The surface covered by this binder is largely helical, with hydrophobic side chains set among acidic ones, and it extends onto strands and loops rich in arginine and lysine. It belongs to an ASCH domain-containing protein from Thermus.

Target sequence: MPTPMIRFRGEYLEAVASGRKTCTLRFKRPKLQPGDRVRLAFGRRDRPTILEAVVREVAELHIPGEVEVVRVWLEAPTDEEAERLWETMAAEQEGLPSPSYGELLDRACQDSGTDLLDLLVDMVYANTDTVWAIWFEVVDA

The 85-residue minibinder has three helices, with a long loop after the first.

Starting sequence: SEEEIAQLAKDMMKKAFKAARPVYKAFKKESSGDVDVDPDGDGDDDDYEVLEKRKKKLKKELLKDVDEEVLMDLITLYFNYVFNQ

A model of the two together, with the target as the first chain:
């Protein structure tokens, strides 16, 4: 069976190889689980640099509250409509569990080198409130 | 007061998002095709340079009059105020 591959832009090779970046965030559910061996491929698709790694953790992260604040304010046709949509959404959220994120999201952002505002903007463009965090450990640096 | 702080947060967010909204909508129309981004920008996407340029331009407008740390605090404060009422 072929070893799964996670592809990266070449500029991330040093951060991953040095252990400064130990997590990657993806919008598609990975077919990976803790303990899986994985190849981290950097740069050119026809001649990538490969690091061997082991998956340590996979987490599904939901951050609907902050994403929705950004989405409502960016997508509304006017400031007045943004306020009305937000007030309607807040009323509809009453009685629902509060959206939450915490130490896991903070750790994922830190370990992937991801800026939270960048993440929120990317999630609005991707039309999702869910991301997948994949933690890995390079075994032959 | 909490009401005064929440109103200030709303006004500052409104100003930031008002400045950014035209940039966001222009980019969204331009990329109504199949252009995807990875959440942390580390993936091997052929269109990465274009996507990063657009995201950087959007953040520039969002952060024109408020730094990023303050804006993120305002987003969180406003969310918590509205949803914890």
């Amino acid at each position: 069976m072929p070893t799964p591959m996670i592809r990266f832009r070449g500029e991330y090779l040093e951060a991953v190889a040095s252990g400064r970046k130990t997590c990657t965030l993806r919008f598609k559910r990975p077919k990976l689980q803790p303990g899986d061996r994985v190849r981290l491929a950097f740069g050119r698709r026809d001649r990538p640099t490969i690091l061997e790694a082991v998956v340590r953790e996979v987490a599904e992260l939901h951050i609907p509250g902050e994403v929705e604040v950004v989405r409502v304010w960016l997508e509304a046709p006017t400031d007045e409509e943004a306020e009305r949509l937000w007030e309607t959404m807040a009323a509809e959220q009453e009685g629902l569990p509060s959206p939450s994120y915490g130490e896991l999201l903070d750790r994922a952002c830190q370990d992937s080198g991801t800026d939270l505002l960048d993440l929120l903007v990317d999630m609005v463009y991707a039309n999702t409130d869910t991301v997948w965090a994949i933690w890995f450990e390079v075994v032959d640096a | 007061s909490e009401e005064e702080i929440a109103q200030l947060a709303k006004d500052m967010m409104k100003k930031a998002f008002k400045a950014a909204r035209p940039v966001y909508k222009a980019f969204k129309k331009e990329s109504s095709g199949d252009v995807d981004v990875d959440p942390d920008g580390d993936g091997d996407d052929d269109d990465y340079e274009v996507l990063e340029k657009r995201k950087k331009k959007l953040k520039k407008e969002l952060l024109k009059d408020v730094d990023e740390e303050v804006l993120m605090d305002l987003i969180t404060l406003y969310f918590n105020y509205v949803f914890n009422q």

All structures and outcomes here are computed, and none has been confirmed by experiment. Each trial mutates the parent sequence, meaning the best design so far, which is replaced only when a variant ranks better. Residues belong to the binder unless marked as the target's.

What does Y24E+D38Y do in the first helix and the loop?

Result: Predicted affinity is lower. Y24 lies against target L74, V124 and Y125 and hydrogen-bonds to target E75. Glutamate gains a hydrogen bond to target Y125 but brings a like charge beside that acid. Y38 only grazes target R26, where D38 rested, so either mutation could be responsible.

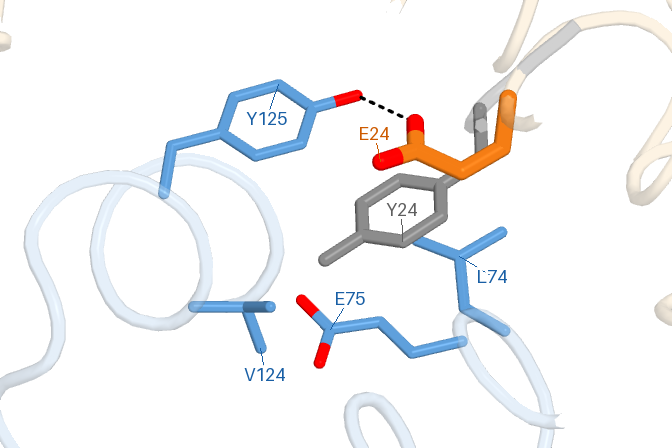
Y24E beside target L74, E75, V124 and Y125, with the old side chain gray, the new one orange and target residues blue. Dashes in these pictures mark polar contacts in a single prediction; the text counts only contacts that most of the models share.

How does the third helix take two serines, E68S+T76S?

Result: The ranking is about the same. S68 replaces a likely repulsion from target D115 with a hydrogen bond, and S76 meets target Y101. However, K59 loses its salt bridge to target D115, which may offset these gains.

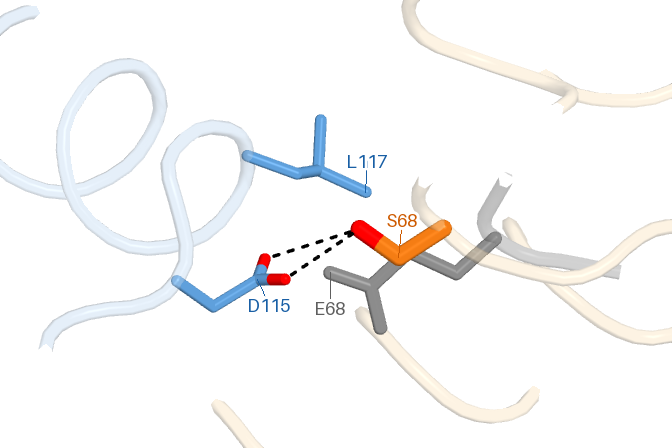
E68S with target D115 and L117.

What follows from K25Y+F83L, in the first and third helices?

Result: The pair is predicted to be harmless, but is not kept. Y25 still hydrogen-bonds to the target backbone. L83 leaves target W86 and Q93 but keeps target A90 and reaches target L96, apparently an even trade.

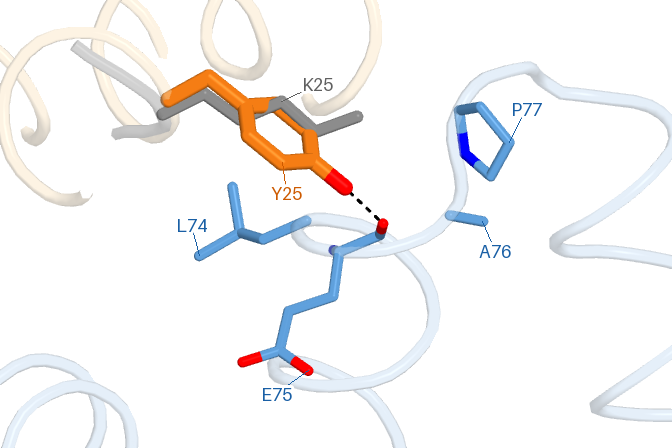
K25Y near target L74, E75, A76 and P77.

How does F17M+R21H fare in the first helix?

Result: It ranks far worse. In the parent sequence, F17 sits against target V70, W73 and L74, while R21 bonds to the target's backbone and its D79. Histidine probably lacks the reach and charge for that role, but the variant cannot be placed reliably, so its contacts are unknown.

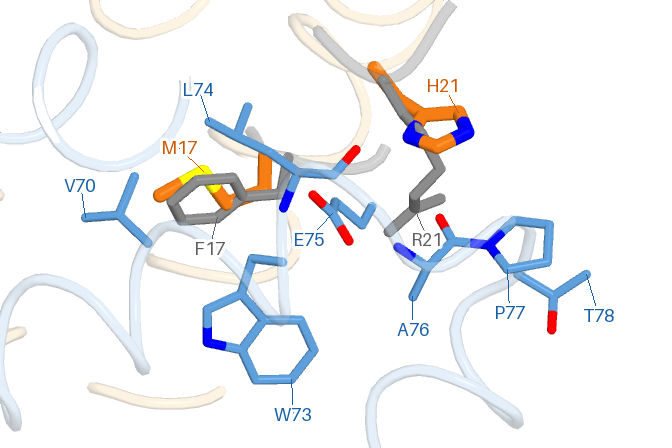
F17M+R21H by target V70, W73, L74 and A76.

What about valine at position 17, in F17V+D46S?

Result: The calculation disfavors it. V17 keeps target W73 and L74 but no longer reaches target V70, suggesting an underfilled hydrophobic patch. Position 46 has no lasting contact in either form, though nearby D44 loses its salt bridges to target R7 and R45.

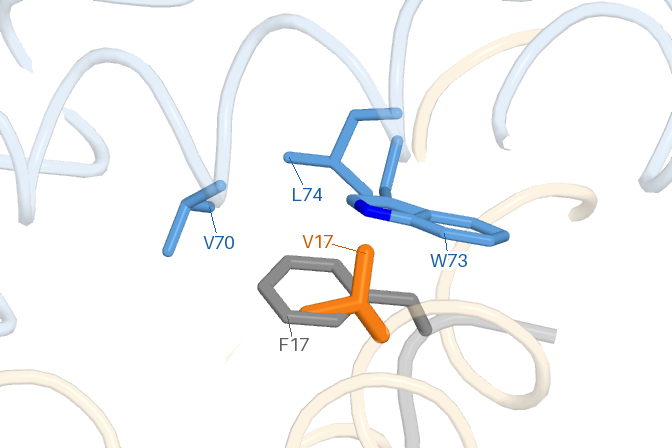
F17V against target V70, W73 and L74.

Does Y48F+E68L, making the second and third helices less polar, change the ranking?

Result: The variant ranks worse. F48 still touches target R9 but lacks the hydroxyl that hydrogen-bonded to it. L68 removes a like charge near target D115, yet offers that acid no polar partner. Both could leave target charges less well satisfied.

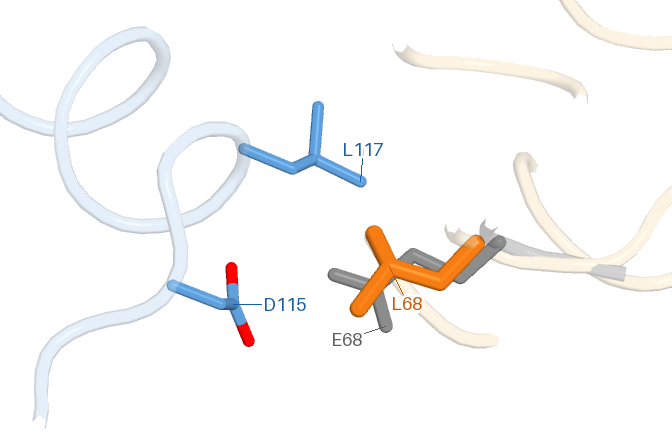
E68L next to target D115 and L117.

What happens when K14L+I75R moves a positive charge from the first helix to the third?

Result: Predicted affinity is far lower, and no dependable complex emerges. Leucine cannot reproduce the salt bridge from K14 to target E83. I75 fits against target E66 and V69, where a long, charged arginine may be hard to accommodate despite the nearby acid.

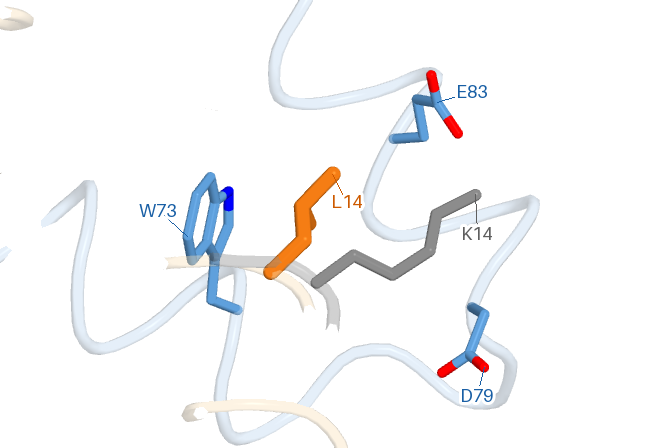
K14L with target W73, D79 and E83.

How do the first helix and loop respond to Y24K+D40T?

Result: The pair is strongly disfavored by the calculation, which leaves the binder's placement uncertain. Y24K removes the ring lying on target L74 and Y125. D40 forms a salt bridge with target K21 and hydrogen bonds with target T24 and L25, a network that neutral threonine probably cannot sustain.

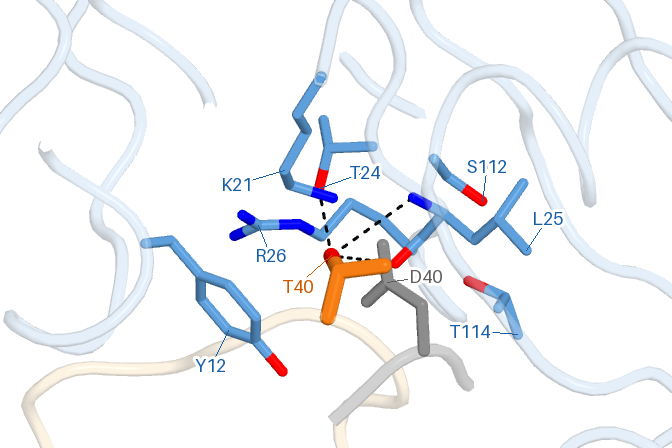
D40T among target K21, T24, L25 and R26.

What comes of reshaping hydrophobic residues in the second and third helices with L63F+M72I?

Result: This is predicted to be harmful. F63 touches target L117, as leucine did. M72 spans target L116, L117 and L120, whereas the shorter, branched isoleucine rests on target D115, suggesting that reach matters as well as hydrophobicity.

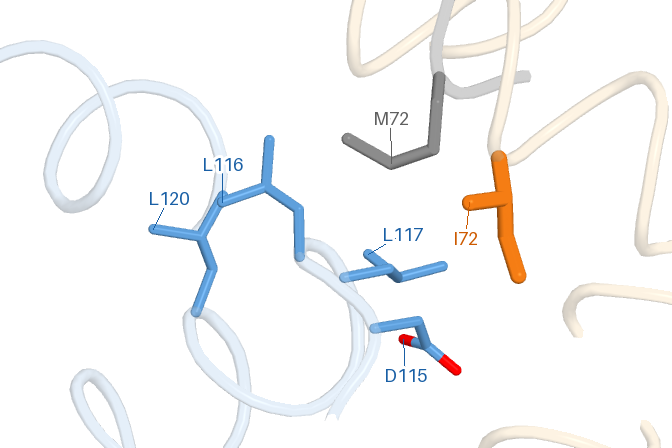
M72I beside target D115, L116, L117 and L120.

Where does M13G+D46H, in the first two helices, leave the design?

Result: It ranks worse. Glycine gives up the packing of M13 against target V69 and W73, and may also loosen the helix. The binder shifts, and K14 loses target W73 too. Position 46 still has no stable partner.

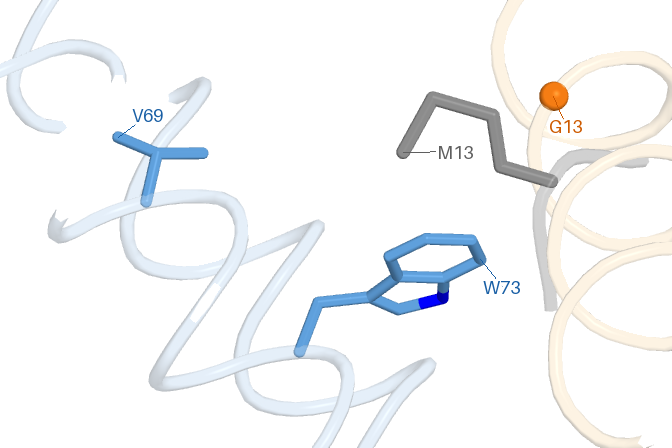
M13G facing target V69 and W73.

What is the effect of L63M+I75E in the second and third helices?

Result: Predicted affinity is much lower, with no trustworthy arrangement to inspect. Methionine could plausibly replace leucine against target L117. Glutamate at 75 seems the likelier problem, since it would put negative charge against target E66 and hydrophobic target V69.

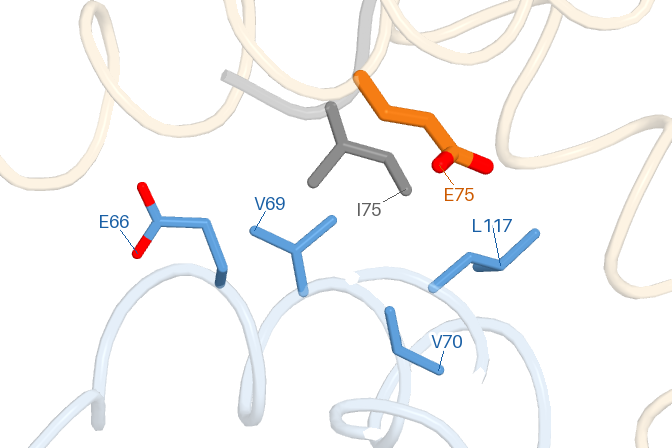
I75E laid onto the earlier design's pose, near target E66, V69, V70 and L117.

What is the effect of L51Y+F79K in those same helices?

Result: Predicted affinity is higher, and this becomes the parent sequence. L51 had no consistent contact, but Y51 hydrogen-bonds to target D122 and leans on target Y125. K79 trades some hydrophobic packing for a salt bridge with target E66. Both appear to suit the acidic surface, though their contributions cannot be separated.

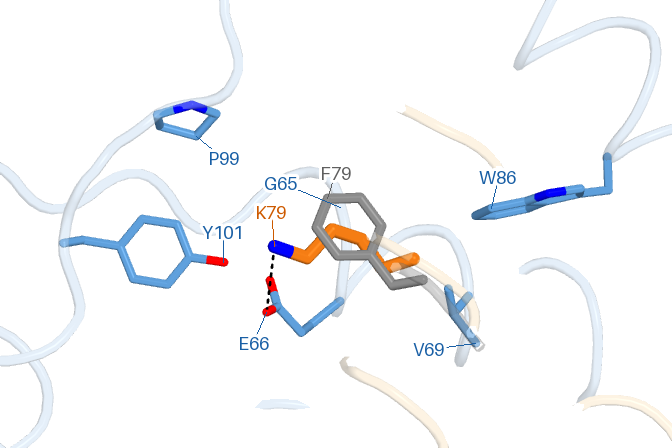
F79K among target G65, E66, V69, W86 and P99.

How does V37D+L58F play out in the loop and second helix?

Result: The calculation disfavors the pair. D37 gains backbone hydrogen bonds to target F27 and K28 but leaves target Y125, while its neighbors D36 and D38 lose polar contacts. F58 keeps leucine's partners, target L74 and V121, so the loop offers the more visible explanation.

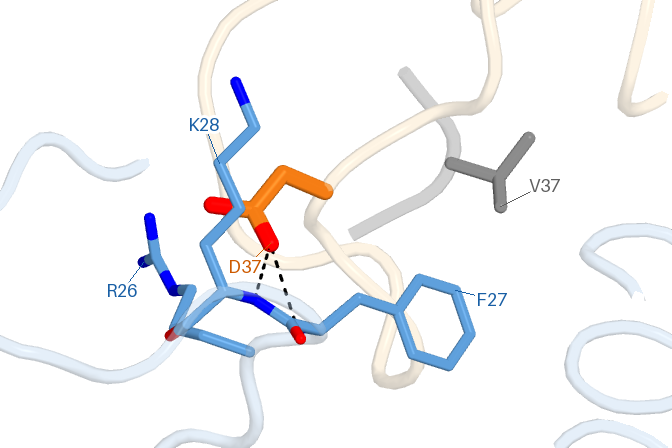
V37D by target R26, F27 and K28, with the old binder laid onto the new pose.

What if lysine enters the loop instead, in F17M+V37K?

Result: The design ranks worse. M17, like valine earlier, misses target V70. K37 merely brushes target F27, whereas V37 nestled against both that ring and target Y125. Lost hydrophobic packing is a plausible cost at each site.

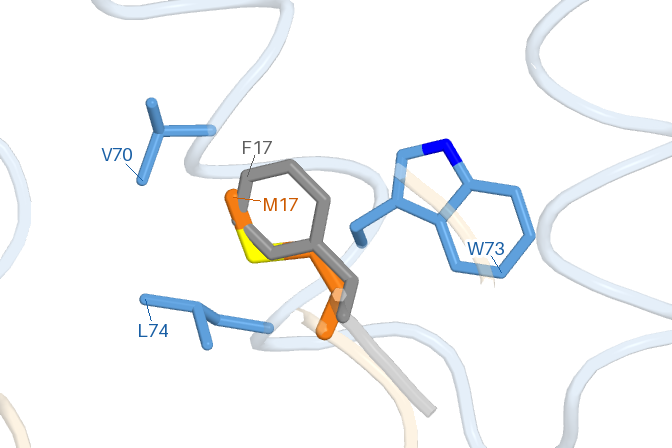
F17M against target V70, W73 and L74.

How does serine at 68 fare alongside a first-helix mutation, in F27M+E68S?

Result: The pair is favored by the calculation and joins the parent sequence. M27 preserves the contact with target Y125, to which S31 now hydrogen-bonds. S68 again replaces a like charge with a hydrogen bond to target D115. Since E68S+T76S was neutral, the companion mutation or the changed parent sequence may matter.

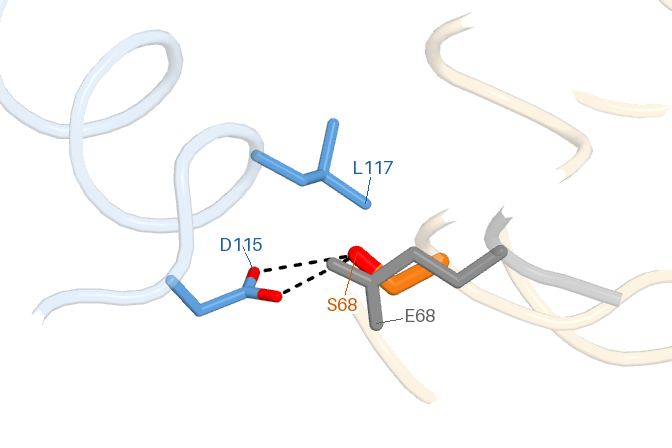
E68S with target D115 and L117.

What does replacing two first-helix lysines, K18L+K25N, do?

Result: Predicted affinity is lower. K25 hydrogen-bonds to the backbone of target E75 and A76, which the shorter asparagine no longer does. L18 makes closer contact with target D79, but a nonpolar group probably offers that acid little.

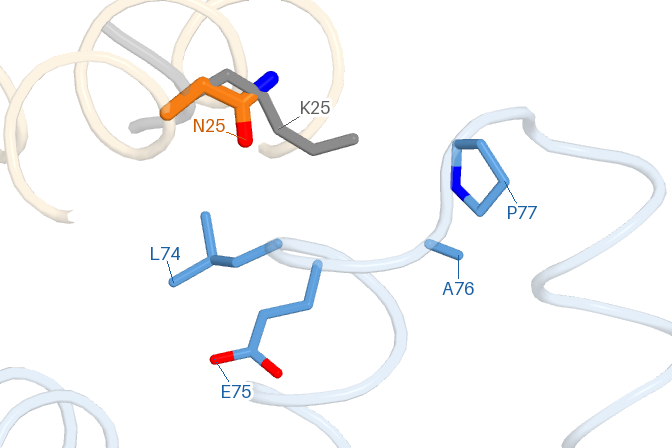
K25N near target L74, E75, A76 and P77.

What if V37G+K79F trims the loop and restores phenylalanine at 79?

Result: The combination is predicted to be harmful. Glycine loses most of valine's packing with target F27, Y125 and A126. F79 touches target V69 and W86 but forfeits the salt bridge to target E66 and a backbone hydrogen bond to target P99. Either loss could explain the drop.

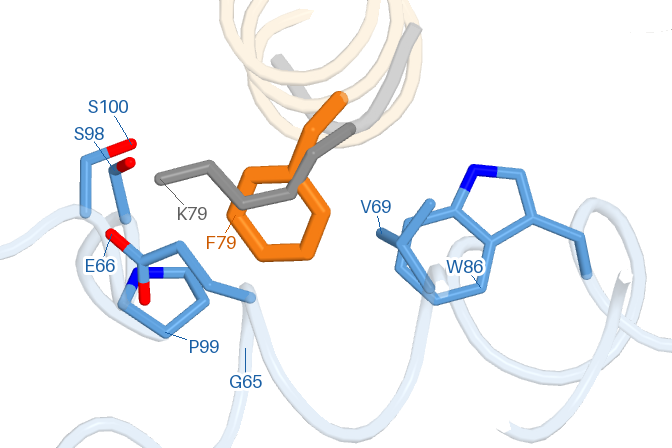
K79F among target G65, E66, V69, W86 and P99.

The best design overall carries F27M+L51Y+E68S+F79K. It ranks far better than the start, and its interface is predicted with confidence.

Final sequence: SEEEIAQLAKDMMKKAFKAARPVYKAMKKESSGDVDVDPDGDGDDDDYEVYEKRKKKLKKELLKDVDSEVLMDLITLYKNYVFNQ

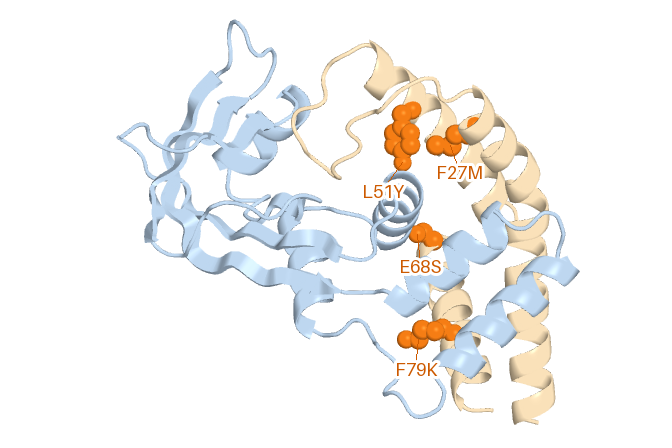
The final complex, with the target pale blue, the binder pale orange and side chains that differ from the start as orange spheres.

Because the mutations came in pairs, preferences at single positions remain inferences. The predictions favor hydrophobic side chains with enough reach to cover the target's helices: M13, F17 and Y24 over target V69, V70, W73 and L74, M72 over target L116, L117 and L120, and I75 against target V69. In the loop, they favor nonpolar V37 against target F27 and Y125, and acidic D40 by target K21.

Around this core, they favor positive charges or hydrogen-bond donors facing acids: K14 for target E83, R21 for target D79, Y51 for target D122, S68 for target D115 and K79 for target E66. Methionine at 27 also suits target Y125. The changes they suggest avoiding are a charge of either sign at 24, 37 or 75, smaller side chains at 13 or 17, a branched replacement at 72, and the loss of backbone hydrogen bonds from 21 or 25.